Rounds of mutation on a nanobody against Luciferase domain-containing protein

The target is Luciferase domain-containing protein, and residues are numbered sequentially along each chain. Target sequence: MLLESLRQELLSWNGVSEHPHRFGGVEFRYKNKELGHLHGENLVDFPFPKLVRDELIQARLADPHHVLPNSGWVSFWIKGEQDIPHLLKLFKMQYDRITKK
The starting nanobody, which is the first baseline: QVQLVESGGGLVQPGGSLRLSCAASGFTGFIFRMGWYRQAPGKQRELVARFLSIGATRYADSVKGRFTISGDNAKNTVYLQMNSLKPEDTAVYYCNARALGPDVDDDGEDYWGQGTQVTVSS

A model of the two together, with the target as the first chain:
């Protein structure tokens, strides 16, 4: 799989699990809360608070969600394995937001 | 309780340098963003630089190339390296932090430090 190293790292994080997502996609969760989900090997969607979404878009670190552009969701279009470090940063920020008290 | 403690301010000659630090303590949430604002006498508080936990930075045009913000997420600390200081940089510098809750509906709250004086004068 093109994104196998991403999967292996995410699944090594305490409490993170992989689940089927619509249309053959894959969703990663911390317990009951979604971190983000993959559509094939081309796109990752992340649910963030709207403030976080706005800052990420302003910094050009993600795009508005391809269907819900006015929501807290962001999209990242994957060009190849060179994007994996950035994707891990996005997942890590989501993980830290959800798990820190 | 949440506290932001600034340090590193002082008096410096034009062309000089200072390094500000801001450490956050008492946080139980996720600090998404930290930054520096400044307020000169008779002026409104303005953004100087901000640091997102993911590593992205943003600067006011007036400080680009002279100031550098950096962060240490493990210590909830942000730094501002100020080089080539000018008299117009004289102001009280305030640390700001935005902490988030775990829910997507929670944009969190801003917290502010007490400020540290930077004076650039011959």
């Amino acid at each position: 799989m093109l994104l196998e190293s991403l999967r292996q790292e995410l699944l090594s994080w305490n409490g993170v699990s992989e689940h089927p997502h619509r249309f053959g996609g894959v969703e990663f969760r911390y317990k009951n809360k979604e971190l983000g989900h993959l559509h094939g090997e081309n796109l990752v969607d992340f649910p963030f608070p709207k403030l976080v979404r706005d800052e990420l878009i302003q910094a050009r670190l993600a795009d508005p969600h391809h269907v819900l552009p006015n929501s807290g969701w962001v999209s990242f279009w994957i060009k190849g394995e060179q994007d994996i470090p950035h994707l891990l940063k996005l997942f890590k920020m989501q993980y830290d937001r959800i798990t820190k008290k | 309780q949440v506290q932001l403690v600034e340090s590193g301010g002082g008096l410096v000659q034009p062309g000089g340098s200072l390094r500000l630090s801001c450490a956050a303590s008492g946080f139980t949430g996720f600090i998404f963003r930290m930054g520096w604002y400044r307020q000169a006498p008779g002026k409104q508080r303005e953004l100087v630089a901000r640091f997102l936990s993911i590593g992205a930075t943003r600067y006011a045009d007036s400080v680009k190339g002279r100031f550098t913000i950096s962060g240490d997420n493990a210590k909830n600390t942000v730094y501002l390296q100020m080089n080539s200081l000018k008299p117009e940089d004289t102001a009280v510098y305030y640390c700001n932090a935005r902490a988030l809750g775990p829910d997507v509906d929670d944009d969190g709250e801003d917290y502010w430090g007490q400020g540290t004086q930077v004076t650039v004068s011959s």
Every structure and every binding outcome described here is a computer prediction, not a laboratory measurement.

Round 1 makes two mutations in the binder's CDR3 loop, G101S and D107Y. Together they are predicted to be neutral, so the baseline stays. The backbone of G101 hydrogen-bonds to the target's R97, and S101 loses that bond. At the edge of the interface, both D107 and Y107 only graze the target. Elsewhere, the binder's L100 gains contact with the target's P49, L51 and V52, while the binder's R50 loses its salt bridge with the target's E55. These gains and losses may roughly cancel.

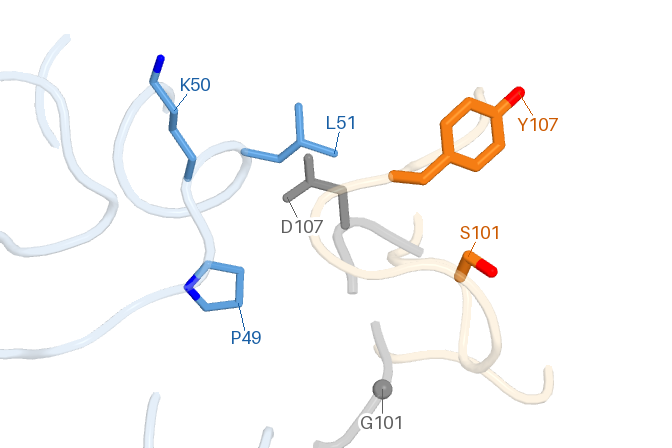
G101S and D107Y in close-up, with the old side chains gray, the new ones orange and the target's P49, K50 and L51 blue. In every panel, a dashed line is a polar contact in that particular model; only those that persist from model to model count as bonds in the text.

Round 2 pairs A56L in CDR2 with L100Y in CDR3. Computed binding goes down sharply, and the baseline is kept. Before the change, A56 only brushes the target's A59 and L61, while L100 sits against the target's R97. The mutant has no trustworthy model, so its new contacts cannot be read. Both new side chains are larger than the old ones, and a lack of room is one possible reason.

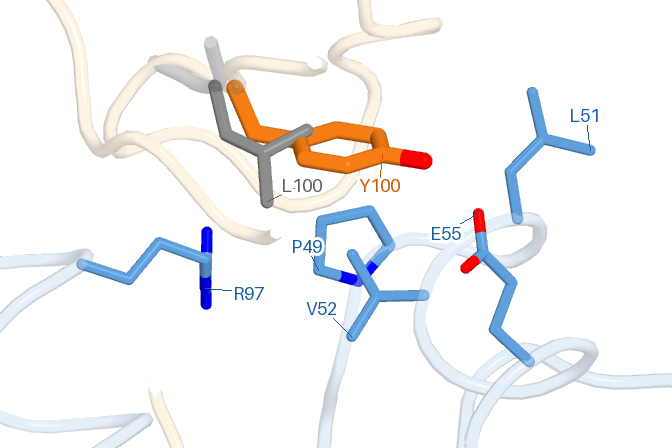
L100Y in close-up, with the target's P49, L51, V52, E55 and R97.

Round 3 changes two CDR2 positions, R50H and I54Y. The pair is computed to be unfavorable, and the baseline does not move. R50 forms a salt bridge with the target's E55, and H50 makes no lasting contact. Y54 still covers the target's L61, K89 and L90 and gains a hydrogen bond to H86, but it gives up M93. The binder's G101 also loses its bond to R97. Histidine is mostly uncharged at neutral pH, so the lost charge pairing is a likely cost.

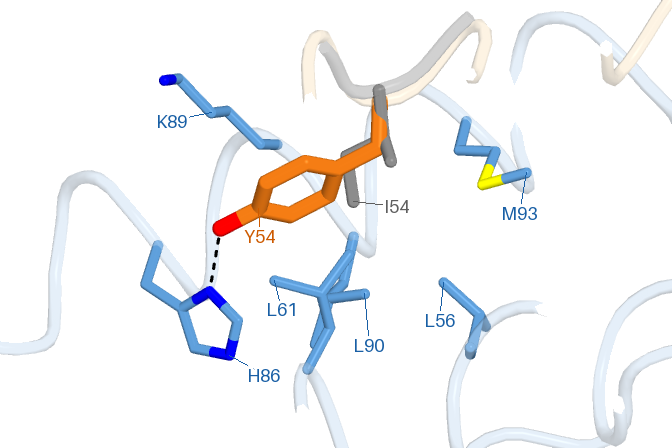
I54Y in close-up, with the target's L56, L61, H86, K89, L90 and M93.

Round 4 combines R58N in CDR2 with G101Y in CDR3. The pair is predicted to be strongly deleterious, leaving the baseline unchanged. R58 lies against the target's Q58, and the backbone of G101 bonds to the target's R97. Again the model of the mutant is too uncertain to show what replaces these contacts. Glycine has no side chain, so a large tyrosine ring may simply not fit there.

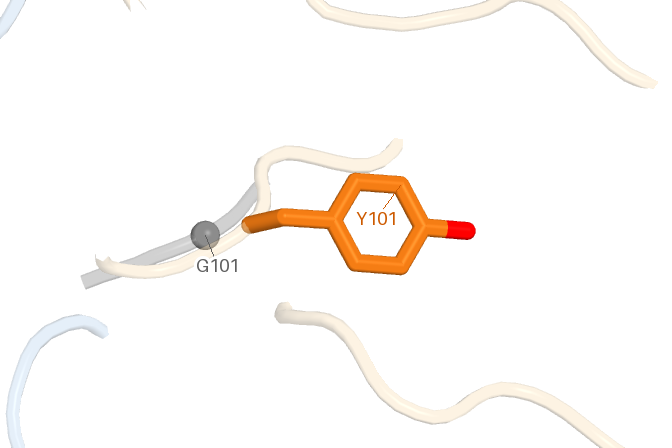
G101Y in close-up, with no target residue close enough to be drawn.

Round 5 tries R98F and G101D, both in CDR3. Computed binding goes down, so neither is kept. F98 holds on to the contact that R98 had with the target's L51. D101, however, loses the backbone bond to the target's R97, and the neighboring P102 loses its own bond to R97 and its contact with I98. The side chain of the binder's D106 gains a hydrogen bond to the backbone of the target's K50. The losses around R97 and I98 probably outweigh that gain.

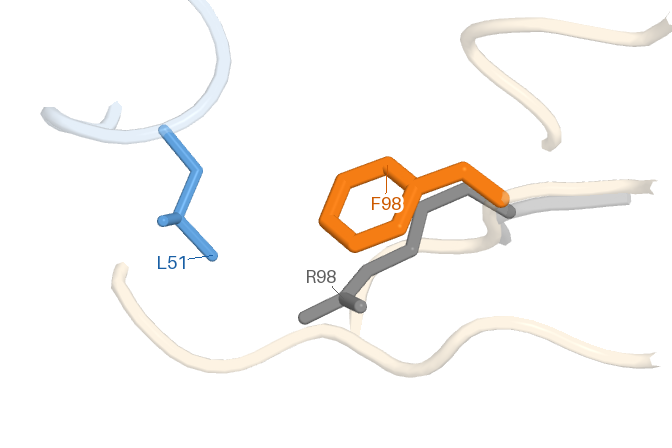
R98F in close-up, with the target's L51.

Round 6 joins F27Y in CDR1 to L100I in CDR3. The pair is predicted to be beneficial, and both mutations carry forward into a new baseline. Position 27 makes no lasting contact before or after. I100 keeps the target's R97 and also reaches P49, L51 and V52, while the binder's F32 adds L51. Wider nonpolar contact is a plausible reason, although F27Y may contribute in a way the contacts do not show.

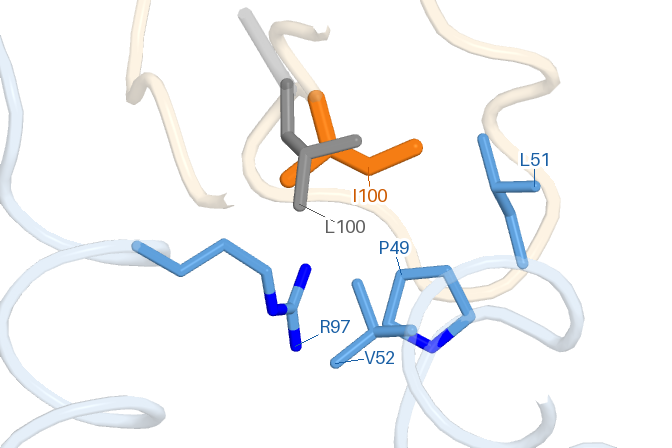
L100I in close-up, with the target's P49, L51, V52 and R97.

Round 7 tests F30A in CDR1 with D106E in CDR3. The result is computed to be highly unfavorable, and the baseline stays. F30 spreads over the target's M93, D96, R97 and K100, whereas A30 touches only D96. D106 merely grazes P49, and E106 has no lasting contact. Alanine is probably too small to cover the surface that the phenylalanine ring covers.

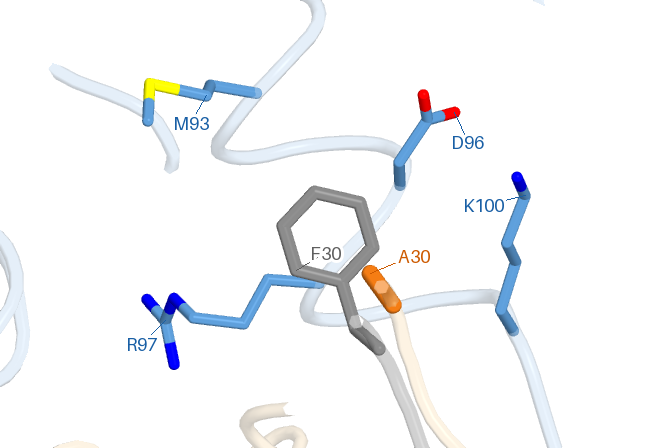
F30A in close-up, with the target's M93, D96, R97 and K100.

Round 8 brings R33L in CDR1 together with I100L in CDR3. Computed binding goes down, and the baseline is retained. R33 forms a salt bridge with the target's E55, which L33 only grazes. L100 touches R97 but no longer P49, L51 or V52, and the binder's V104 loses P47. Leucine carries no charge to pair with E55, which is a likely part of the cost.

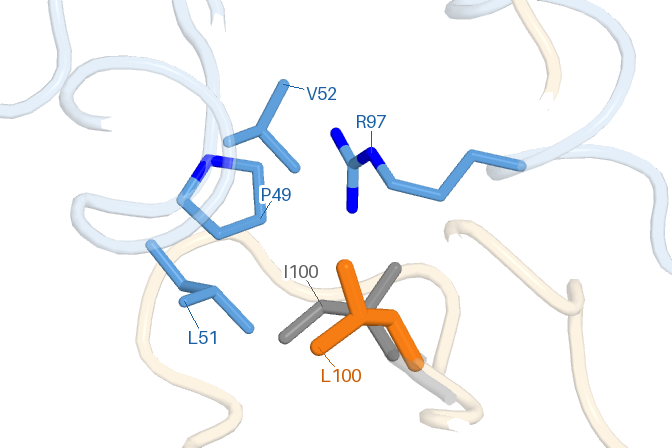
I100L in close-up, with the target's P49, L51, V52 and R97.

Round 9 introduces G101D and V104L in CDR3. Together they are predicted to be strongly deleterious, so the baseline stands. D101 lacks the backbone bond to the target's R97, and L104 loses the contacts that V104 had with P47 and F48. The binder's I100 and P102 also let go of R97. Leucine is as nonpolar as valine but larger, so size may be the problem at 104, though G101D could account for some of the damage.

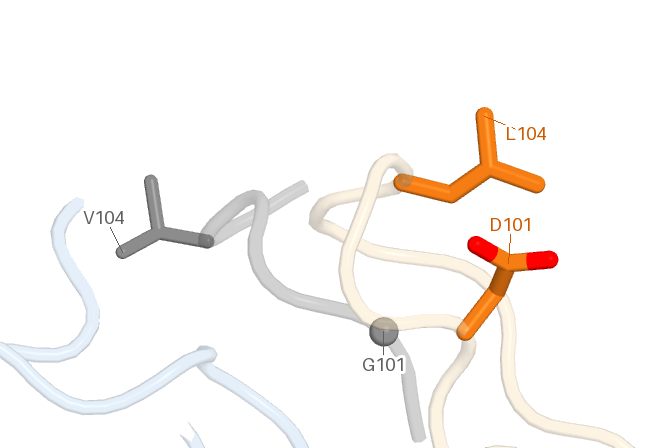
V104L and G101D in close-up, with the old binder laid onto the new pose and no target residue close enough to be drawn.

Round 10 pairs F30N in CDR1 with P102K in CDR3. Computed binding falls steeply, and neither mutation is kept. N30 has no lasting contact where F30 covered the target's M93, D96, R97 and K100. K102 keeps the backbone bond to R97, and its side chain adds a hydrogen bond to the backbone of K100, but the contact with I98 goes. Asparagine is small and polar, probably a poor replacement for a broad nonpolar ring.

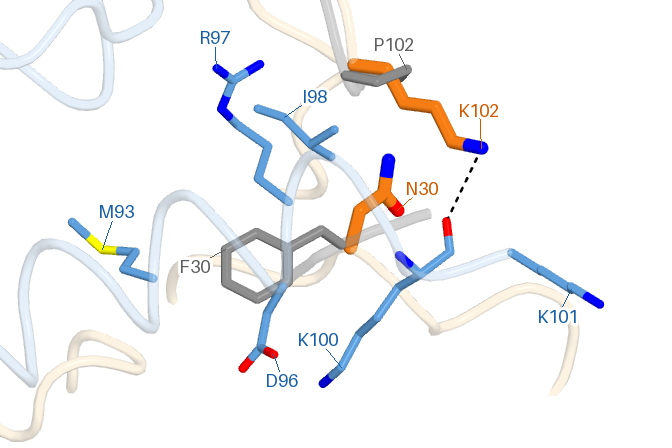
P102K and F30N in close-up, with the target's M93, D96, R97, I98, K100 and K101.

Round 11 alters CDR2 with L52M and R58V. This is computed to be very unfavorable, and the baseline remains. M52 still rests against the target's E55, as L52 did. R58 has a hydrogen bond to the target's Q58, while V58 makes no lasting contact. The binder's I54 also loses M93. Valine's side chain cannot form hydrogen bonds, which may explain part of the drop.

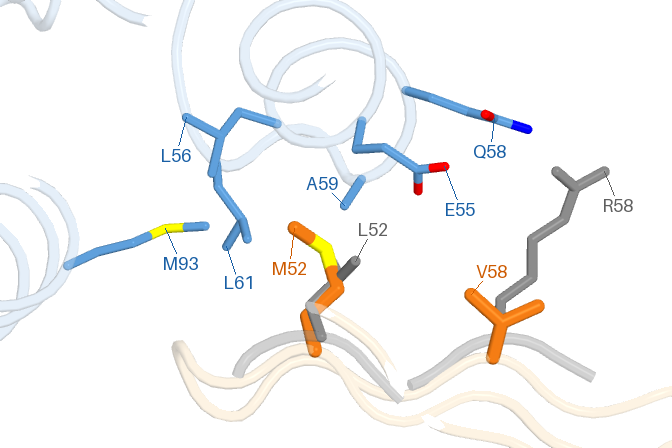
L52M and R58V in close-up, with the target's E55, L56, Q58, A59, L61 and M93.

Round 12 sets I54Q in CDR2 beside V104Y in CDR3. The pair is predicted to be strongly deleterious, and the baseline holds. I54 nestles among the target's L61, K89, L90 and M93, and V104 sits on P47 and F48. No reliable model of the mutant exists to show what becomes of them. Glutamine is polar, so it probably suits the nonpolar side chains around position 54 less well than isoleucine does.

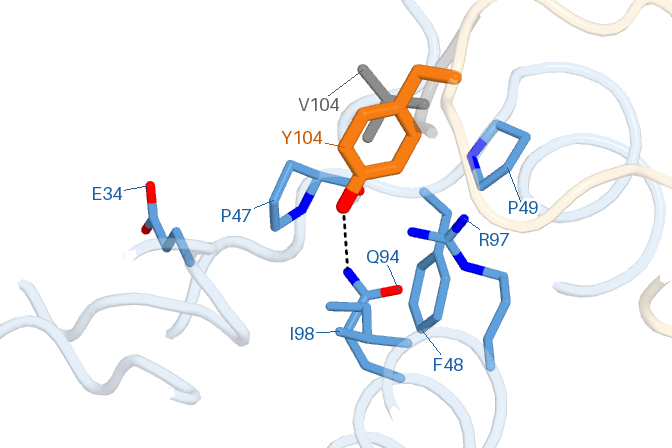
V104Y in close-up, with the target's E34, P47, F48, P49, Q94, R97 and I98.

Round 13 makes R98I and I100L in CDR3. Computed binding goes up, and the baseline now carries both. The contacts explain little of this. I98 only grazes the target's L51, which R98 had touched more firmly, and L100 keeps R97 but drops P49, L51 and V52. The one visible gain is a hydrogen bond from the backbone of the binder's D103 to R97. Which mutation helps is not settled.

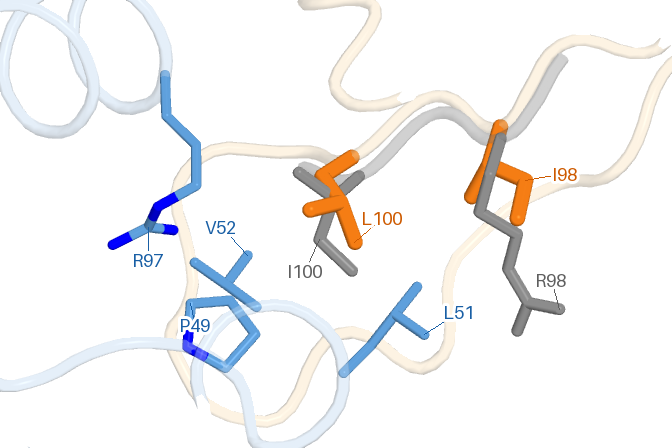
I100L and R98I in close-up, with the target's P49, L51, V52 and R97.

Round 14 puts F30W in CDR1 with D103S in CDR3. Computed binding drops heavily, so the baseline stays. W30 keeps all the target residues F30 touched and adds V52. D103, though, has a salt bridge with the target's K33 and a backbone bond to R97, and S103 keeps neither. Serine has no charge to offer K33, a likely reason for at least some of the loss.

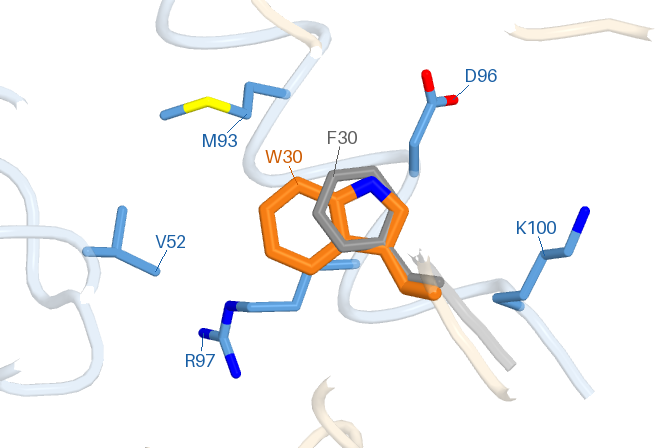
F30W in close-up, with the target's V52, M93, D96, R97 and K100.

Round 15 enlarges two small residues, with G29W in CDR1 and A56L in CDR2. The pair is predicted to be highly deleterious, and the baseline is unchanged. All four side chains, old and new, only skim the target: position 29 near K100 and position 56 near A59 and L61. The visible loss is next door, where the binder's I54 gives up L61 and L90. The added bulk may be disturbing that contact.

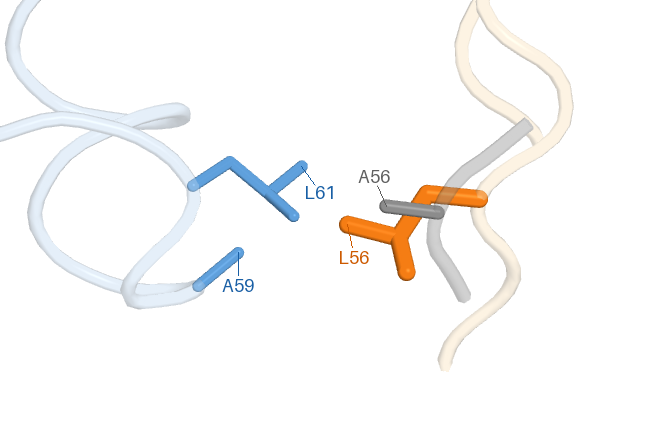
A56L in close-up, with the target's A59 and L61.

Round 16 combines F30W with D103Y. It is computed to be strongly unfavorable, and the baseline stays put. W30 again covers the target's V52, M93, D96, R97 and K100. Y103 keeps the backbone bond to R97 but loses the salt bridge with K33. The binder's F32 also loses L51, and L100 loses R97. Tyrosine is normally uncharged, so the missing charge pair is a plausible cost, but F30W cannot be cleared.

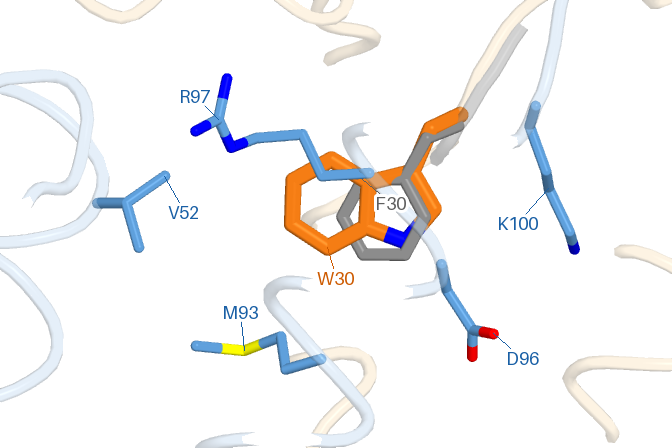
F30W in close-up, with the target's V52, M93, D96, R97 and K100.

Round 17 tries R50Y in CDR2 and L100R in CDR3. Computed binding goes down by a large margin, and the baseline is kept. R50 pairs with the target's E55, and L100 rests on the target's R97. The mutant's model is too unsure to read. An arginine at position 100 would bring a positive charge close to the positive R97, and repulsion is a reasonable suspicion.

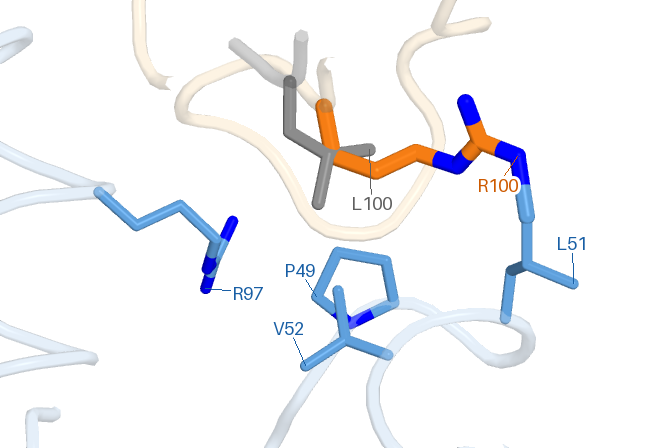
L100R in close-up, with the target's P49, L51, V52 and R97.

Round 18 pairs F30V in CDR1 with R50K in CDR2. The prediction is strongly deleterious, and the baseline stays as it was. V30 still touches the target's D96, R97 and K100 but loses M93. K50 keeps the salt bridge with E55 and adds a hydrogen bond to Q58. The binder's V104 loses P47 and F48. Since the charge at 50 survives, the smaller side chain at 30 is the likelier cost.

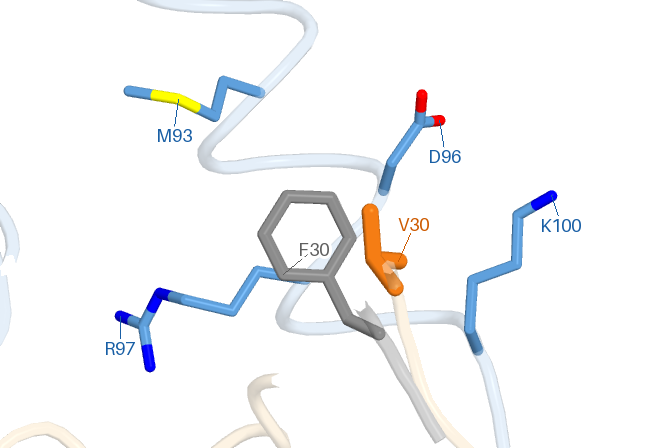
F30V in close-up, with the target's M93, D96, R97 and K100.

The best design is the baseline set in round 13. It differs from the start by F27Y and R98I, with position 100 back to leucine, and is predicted to bind far better than the start. Its sequence: QVQLVESGGGLVQPGGSLRLSCAASGYTGFIFRMGWYRQAPGKQRELVARFLSIGATRYADSVKGRFTISGDNAKNTVYLQMNSLKPEDTAVYYCNAIALGPDVDDDGEDYWGQGTQVTVSS

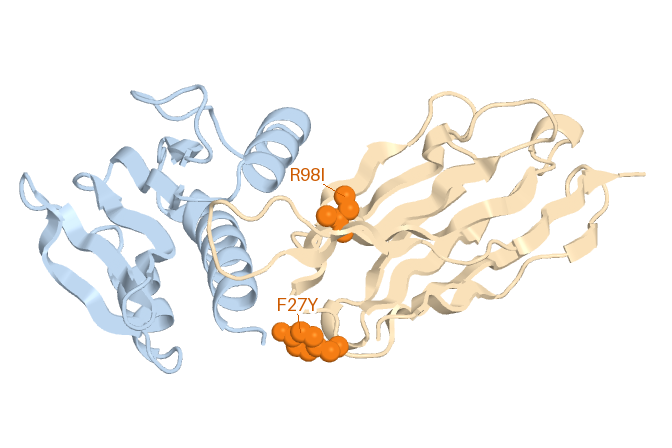
The whole final complex, with the target pale blue, the binder pale orange and the side chains that differ from the start as orange spheres.

What does this target want from a binder? The predictions favor a phenylalanine at position 30, over M93, D96, R97 and K100. Every replacement tried there does badly, though always alongside another mutation. They favor an isoleucine at 54, among L61, K89, L90 and M93, and a compact valine at 104, on P47 and F48. Positive charges at 33 and 50 suit E55, and a negative charge at 103 suits K33. Position 100 accepts leucine or isoleucine beside R97, and the rounds do not say which is better. Position 101 is best kept small: serine is neutral, while tyrosine and aspartate appear only in losing pairs. The gains that came with F27Y and R98I are real in the model but not isolated. What to avoid, with the same caution about paired mutations, is extra bulk at 56 and 101, lost charge at 33, 50 and 103, and a small or polar side chain at 30.